The target, a PEX1 N-terminal domain-containing protein from Emiliania huxleyi: MESKIAFVPSQHSFASVPRRLLGQLPRIGAGEPVALRLCWTSGGERREAVVGWGGGVAAGDALELPSALAEALGLSSARAVHVSHASSLPLAVRATLAPESPEDWALVSGGAARLEETALTQLNVLTAGTRVPLWLDGAACAWLRVSELHAADGPVAAARLASGSELHIAPPAT

The starting binder, a nanobody: QVQLVESGGGLVQAEGSLRLSCLVSGDVSPITLMGWYRQAPGKQREFVARIMNSGSVAYADSVRGRFTISKDNSKKTLYLQMGSLQPEDTAVYYCRLNSLEDYWGQGTQVTVSS

This is the structural model for those sequences.
Amino acid sequence: MESKIAFVPSQHSFASVPRRLLGQLPRIGAGEPVALRLCWTSGGERREAVVGWGGGVAAGDALELPSALAEALGLSSARAVHVSHASSLPLAVRATLAPESPEDWALVSGGAARLEETALTQLNVLTAGTRVPLWLDGAACAWLRVSELHAADGPVAAARLASGSELHIAPPAT
Amino acid sequence: QVQLVESGGGLVQAEGSLRLSCLVSGDVSPITLMGWYRQAPGKQREFVARIMNSGSVAYADSVRGRFTISKDNSKKTLYLQMGSLQPEDTAVYYCRLNSLEDYWGQGTQVTVSS
Repeated sequence: MESKIAFVPSQHSFASVPRRLLGQLPRIGAGEPVALRLCWTSGGERREAVVGWGGGVAAGDALELPSALAEALGLSSARAVHVSHASSLPLAVRATLAPESPEDWALVSGGAARLEETALTQLNVLTAGTRVPLWLDGAACAWLRVSELHAADGPVAAARLASGSELHIAPPAT
Repeated sequence: QVQLVESGGGLVQAEGSLRLSCLVSGDVSPITLMGWYRQAPGKQREFVARIMNSGSVAYADSVRGRFTISKDNSKKTLYLQMGSLQPEDTAVYYCRLNSLEDYWGQGTQVTVSS
């Protein structure tokens, strides 16, 4: 289903879905995470991304994406996407996030316990090798890269995160 | 439809080398992770190496330092350079492409003799 995009200043990595598209998506169960597949064209090339949906409903007719997430996914200049349910994404057993820069490491190393408590309130889908924004107290944002992503059968390209998933923030690459 | 075809397996003496290749054909999602797995007789299939689209690599502890995973996007080919081979490396080696769907090759036999 095609949808226009509205970029919002939210401090999380969830999409909000316009009401007219809800019938094309599975019903949200008892808090189980849902992943959305976004497809678009940029510079004549096919682009795809997966994003989390926590049941949020957009105020208007456009899919709402946080601006920082859109930048990380290369969506900042896109005006429309094809939206579908990413029904085959496994649940992560373990994921490792590595800071993109020394400045990002400085932000996260001082707040590791708080980040563990708040990470699942901000995101529930990861893609291996991509970067994600993670917000800290006072609206500070750290940029982290998915350096490892494992489901039950080993490494995977993308996965959903749940309360049983282990999330580890590691120092910058060796 | 995506297909993976492995080649380069064979019989080699201990301490020898082999390079495995995996040719990818078909329409593949840009959200991908590629890797190599192996299965010895009577054992479960085990992880060997994987490479992300970013170029980041990871290896099982048992092969780190001896094997190198790489890819050539222009040839749509994944490689595994295997060095310092030991009899314990004897297995069928499988190419894997994980995306929104999971694809496996048919495997290529590697046999390392003493």

The site spans several strands and loops. The binder's CDR1 lies against target Arg46, Glu48 and Ala49, CDR2 meets target Ala128 and Ser147, and CDR3 reaches target Arg37. All three CDRs and the framework gather around the target's Pro155–Val156–Ala157 loop.

Every structure and binding outcome here is predicted by computation rather than measured. Numbering runs sequentially along each chain, without an antibody scheme. All substitutions are in the binder, and each variant is built from and compared with the current lead, initially the starting design.

What does valine in place of Leu100 do in CDR3?

Result: It is predicted to destabilize the complex greatly. Valine rests against target Arg37 as leucine does, and contacts appear elsewhere, including a salt bridge from binder Arg96 to target Asp153. The contacts do not explain the loss, though a shorter side chain may fit less well.

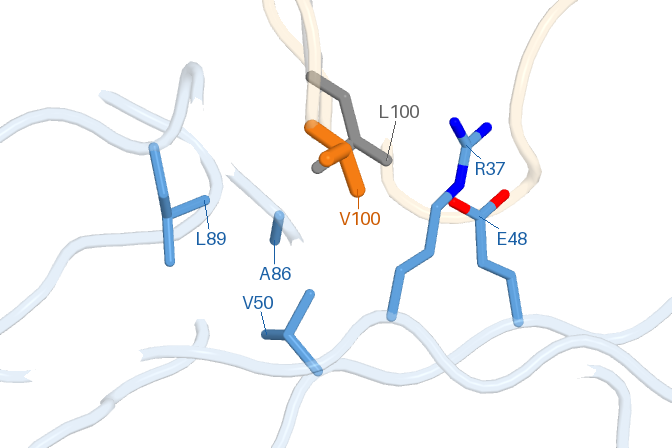
Valine (new, orange) in place of Leu100 (old, gray), with target Arg37, Val50 and Leu89 in blue. These views use one predicted model apiece and draw its polar contacts as dashes; only those that persist from model to model count as bonds in the text.

How does asparagine in place of Ile31 fare in CDR1?

Result: Strong destabilization is predicted. Isoleucine sits against target Glu48 and Ala49, whereas asparagine only grazes target Glu48 and Ala157. Losing nonpolar packing probably costs more than binder Leu100 recovers through new contacts with target Glu48 and Val50.

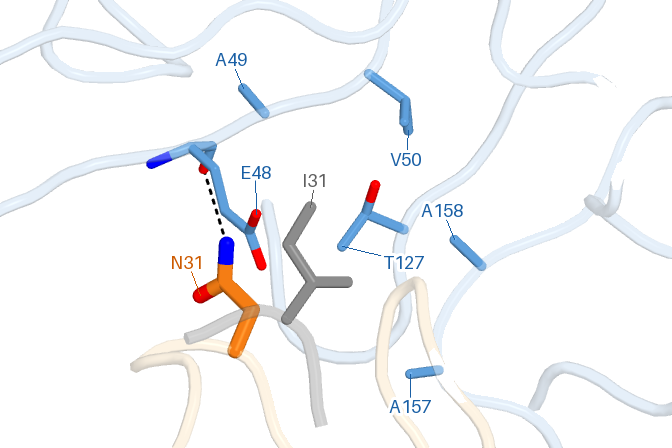
Asparagine in place of Ile31, with target Glu48, Ala49 and Ala157.

What about leucine in place of Met34 in CDR1 and of both Met52 and Ala58 in CDR2?

Result: This variant is predicted to stabilize the complex and becomes the current lead. Position 34 still makes no lasting contact. Leu52 keeps methionine's contact with target Ala128 but not Ser147, and Leu58 newly brushes target Glu148, His150 and Pro155. Binder Val28 and Pro30 also engage target Arg46, and binder Tyr37 hydrogen-bonds to the backbone of target Asp153. Longer reach at position 58 may help, but no substitution can be credited alone.

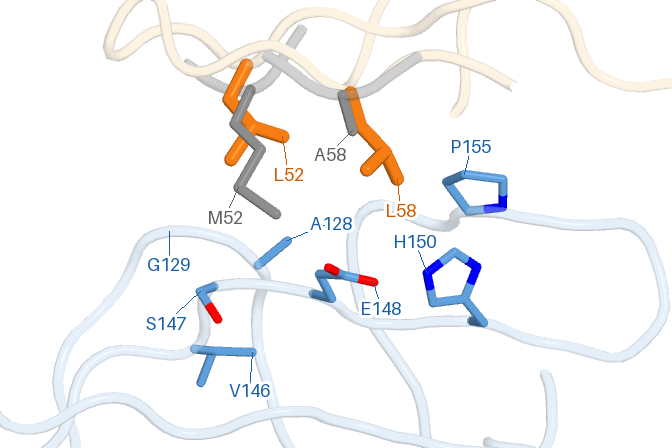
Leucine in place of Met52 and Ala58, with target Ala128, Ser147, Glu148 and His150.

What follows from tyrosine in place of Thr32 in CDR1, with phenylalanine in place of Ser99 and tryptophan in place of Leu100 in CDR3?

Result: The prediction is a severely destabilized complex, with no reliable placement of the binder. In the current lead, Thr32 and Ser99 skim target Ala157, and Leu100 lies against target Arg37 and Val50. Three aromatic rings together may be too bulky.

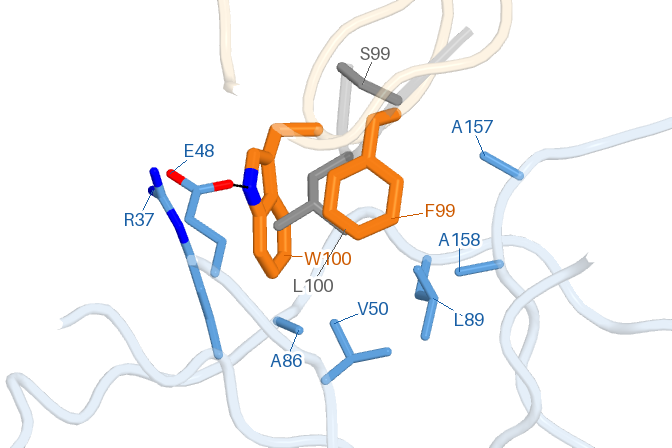
Tryptophan in place of Leu100 and phenylalanine in place of Ser99, with target Arg37, Val50 and Ala157.

How does CDR2 respond to threonine in place of Ser54 and Val57, plus alanine in place of Leu58?

Result: Predicted stability is about the same, and the current lead stays. Thr54 gains a faint contact with target Gly129, position 57 remains unengaged, and Ala58 gives up leucine's light contacts. Binder Val28 loses its backbone hydrogen bond to target Arg46. Leu58 seems dispensable, unless the threonines compensate.

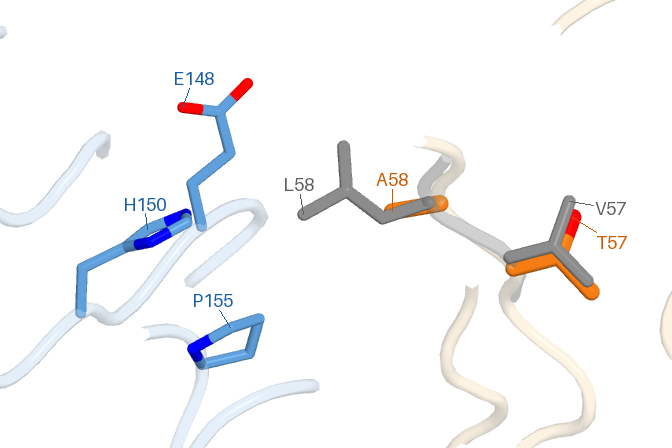
Alanine in place of Leu58 and threonine in place of Val57, with target Glu148, His150 and Pro155.

What happens with arginine in place of Pro30 in CDR1?

Result: The substitution is predicted to destabilize the complex sharply. Proline nestles against target Arg46, Arg47 and Glu48. Arginine still engages target Glu48 and forms a salt bridge with Glu45, but brings positive charge close to Arg47, and binder Asp27 and Val28 lose their bonds to target Arg46. Repulsion and lost packing plausibly outweigh the new bridge.

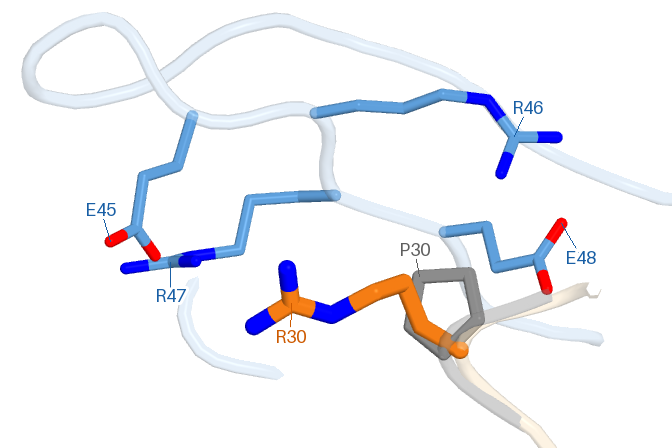
Arginine in place of Pro30, with target Glu45, Arg46, Arg47 and Glu48.

And proline in place of neighboring Ser29?

Result: It is predicted to stabilize the complex, and this variant becomes the current lead. Serine's hydrogen bond to target Glu48 gives way to glancing contacts with target Arg46 and Glu48, and binder Tyr37 loses its bond to target Asp153. The contacts do not account for the gain; proline may hold CDR1 in a suitable shape by restricting its backbone.

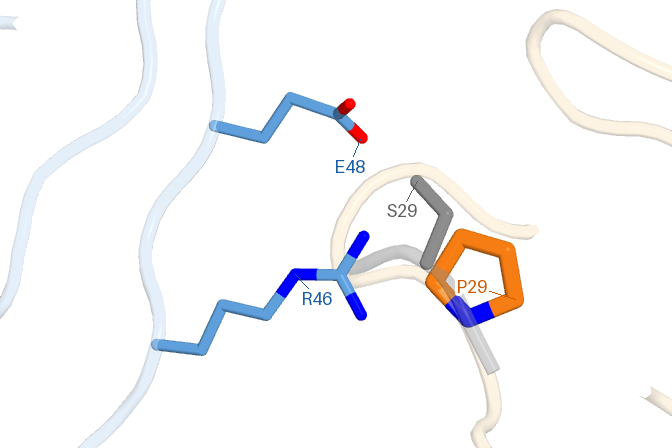
Proline in place of Ser29, with target Arg46 and Glu48.

What if CDR1 takes isoleucine in place of Val28, tyrosine in place of Thr32 and proline in place of Leu33?

Result: A large destabilization is predicted, and the binding arrangement becomes uncertain. Val28 and Thr32 hardly meet the target, whereas Leu33 covers its Pro155–Ala157 loop. Losing that hydrophobic contact is a plausible cause, though it is not tested alone.

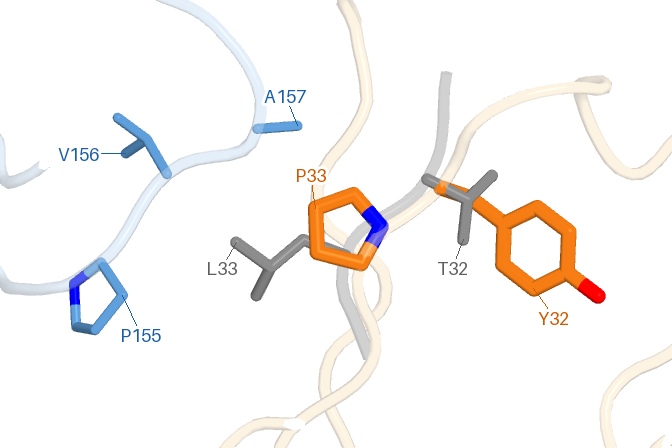
Proline in place of Leu33 and tyrosine in place of Thr32, overlaid on the earlier pose with target Pro155, Val156 and Ala157.

What comes of valine in place of Leu33 in CDR1, with arginine in place of Asn98 and phenylalanine in place of Leu100 in CDR3?

Result: Together they are predicted to destabilize the complex greatly, leaving no dependable pose. In the current lead, Asn98 lies against target Val156 and hydrogen-bonds to the backbone of Ala157, while both leucines supply packing. Resizing all three probably spoils the fit.

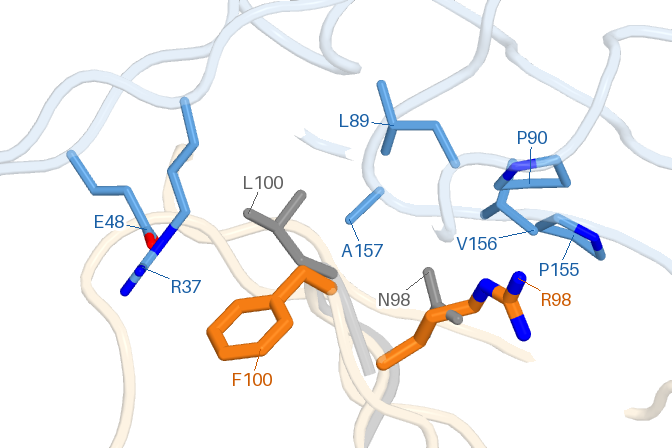
Phenylalanine in place of Leu100 and arginine in place of Asn98, overlaid on the earlier pose with target Arg37, Val156 and Ala157.

How do valine in place of Leu52 and methionine in place of Leu58 in CDR2 fare with isoleucine in place of Leu100?

Result: The complex is predicted to be much less stable. Val52 loosens the contact with target Ala128. Met58 adds target His150, Ile100 adds target Glu48 and Leu89, and binder Glu101 gains a salt bridge with target Arg37. Extra contacts need not mean a better fit; branching near the backbone at 52 or 100 may be unsuitable.

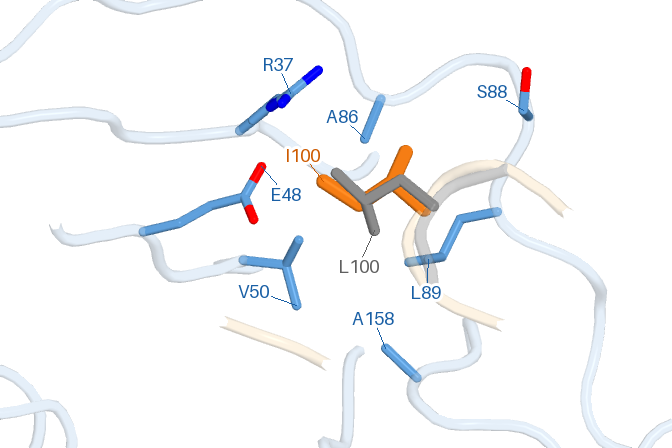
Isoleucine in place of Leu100, with target Arg37, Glu48, Val50 and Leu89.

What does isoleucine in place of Val28 do alone?

Result: Predicted stability is essentially unchanged, so the current lead is kept. Valine grazes target Arg46, and isoleucine hydrogen-bonds to it through the backbone, an interaction that needs no particular side chain.

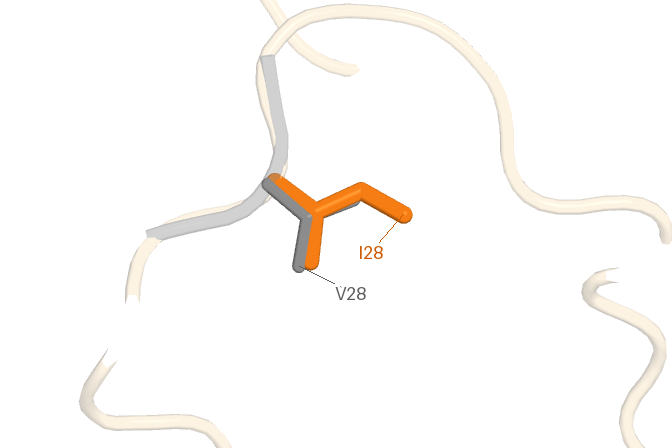
Isoleucine in place of Val28, with no target residue close enough to draw.

What about glutamine in place of Pro29 and histidine in place of Ile31 in CDR1, with isoleucine in place of Asn98 in CDR3?

Result: This variant is predicted to destabilize the complex severely, and its position on the target is unresolved. It replaces the side chain lying against target Glu48 and Ala49 and removes the amide beside target Ala157. Either loss, or a more flexible CDR1, could contribute.

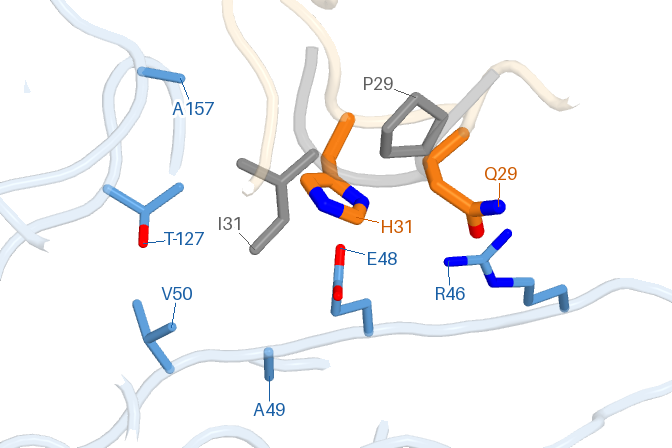
Histidine in place of Ile31 and glutamine in place of Pro29, overlaid on the earlier pose with target Arg46, Glu48 and Ala49.

What is the effect of threonine in place of Leu52 and isoleucine in place of Leu58 in CDR2, plus proline in place of Arg96 in CDR3?

Result: Major destabilization is predicted, with no trustworthy pose. The leucines ordinarily meet target Ala128 and Glu148, and Arg96 hydrogen-bonds to the backbone of target Pro155. Proline cannot donate that bond, which may be part of the cause.

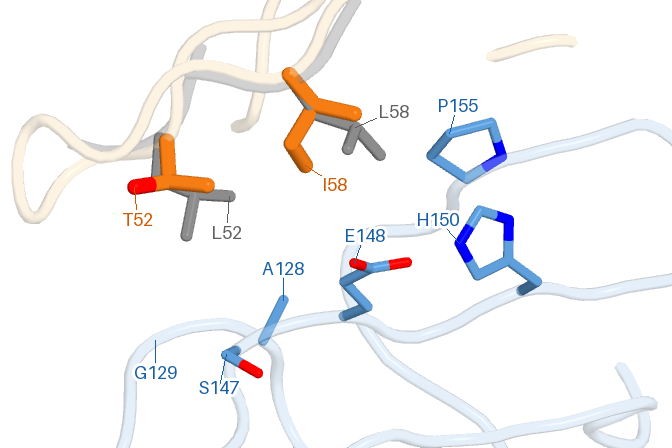
Isoleucine in place of Leu58 and threonine in place of Leu52, overlaid on the earlier pose with target Ala128 and Glu148.

How does proline in place of Asn53 fare in CDR2?

Result: It is predicted to destabilize the complex greatly, and the binder cannot be placed with confidence. Asn53 has no persistent target contact, so the contacts offer no explanation. An effect on loop shape in this particular sequence is possible.

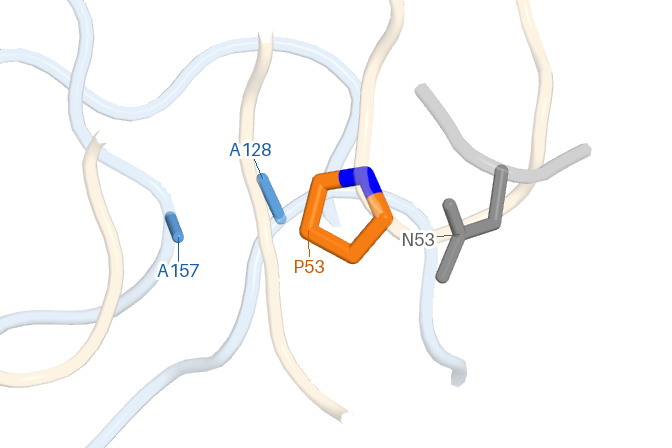
Proline in place of Asn53, with target Ala128 and Ala157.

And aspartate in place of adjacent Ser54?

Result: The predicted effect is roughly neutral, and the current lead stands. Serine makes no lasting contact and aspartate only brushes target Gly129, suggesting a peripheral position that accepts small polar side chains.

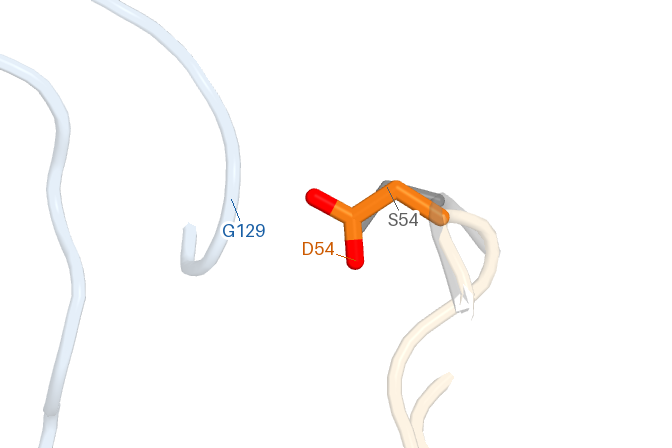
Aspartate in place of Ser54, with target Gly129.

What happens with tyrosine in place of Leu52 and arginine in place of Leu58 in CDR2, plus isoleucine in place of Leu100 in CDR3?

Result: The complex is predicted to be far less stable, with no convincing pose. The leucines lie against target Ala128, Glu148, and Arg37 with Val50, respectively. Altered bulk, charge or branching could each disturb that packing.

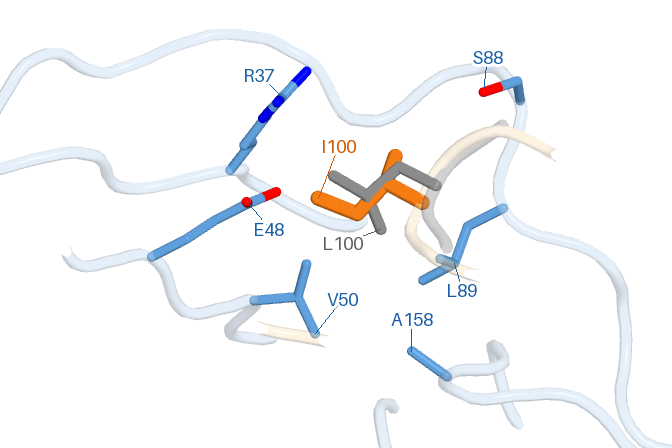
Isoleucine in place of Leu100, with target Arg37, Val50 and Leu89.

What follows from isoleucine in place of Val28 and tyrosine in place of Thr32 in CDR1, with proline in place of Asn53 in CDR2?

Result: The combination is predicted to stabilize the complex and becomes the current lead. Ile28 loses valine's faint contact with target Arg46, Tyr32 skims target Ala157 as threonine does, and position 53 stays unengaged, so contacts do not explain the gain. Alone, Ile28 is neutral and Pro53 strongly unfavorable in the predictions. The substitutions may therefore depend on one another, perhaps through loop shape, but Tyr32 is never tested by itself.

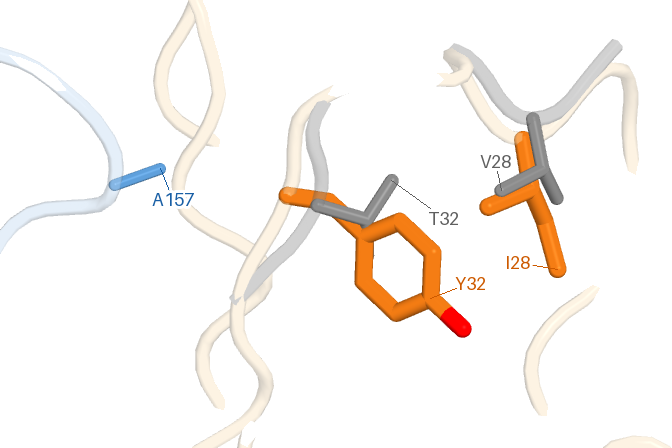
Isoleucine in place of Val28 and tyrosine in place of Thr32, with target Ala157.

This variant is the best overall, predicted to form a far more stable complex than the starting design. It carries Ile28, Pro29, Tyr32, Leu34, Leu52, Pro53 and Leu58: QVQLVESGGGLVQAEGSLRLSCLVSGDIPPIYLLGWYRQAPGKQREFVARILPSGSVLYADSVRGRFTISKDNSKKTLYLQMGSLQPEDTAVYYCRLNSLEDYWGQGTQVTVSS

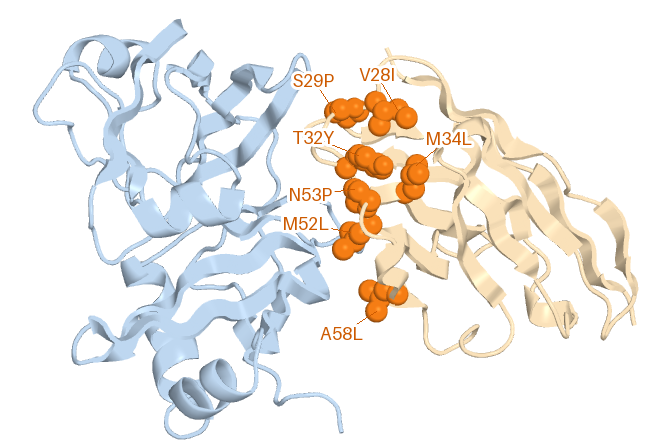
The whole final complex, with the target pale blue, the binder pale orange and side chains that differ from the start as orange spheres.

What does this target want from a binder?

The predictions favor closely fitted nonpolar side chains, supported by hydrogen bonds to the target's backbone. Binder Pro30 and Ile31 cover the target strand from Arg46 to Ala49, and binder Leu100 meets target Arg37 and Val50. Single substitutions argue for keeping all three. Even charged target residues offer hydrocarbon stretches to lean against.

Around the target's Pro155–Ala157 loop, the favored design uses hydrophobic Leu33 and Phe47, with Arg96 and Asn98 as hydrogen-bond donors. Binder Arg50 bonds to the backbone of target Ser147, and binder Leu52 covers target Ala128. The case for these rests on modelled contacts and, for some, combined substitutions. Binder positions 28 and 54 appear more tolerant, as does 58 toward alanine.

The predictions disfavor arginine at binder position 30, asparagine at 31, valine at 100, and replacing several central contacts at once. They favor preserving that core while adjusting its surroundings, with proline at 29, the leucines at 34, 52 and 58 as one set, and Ile28, Tyr32 and Pro53 as another, rather than Pro53 alone.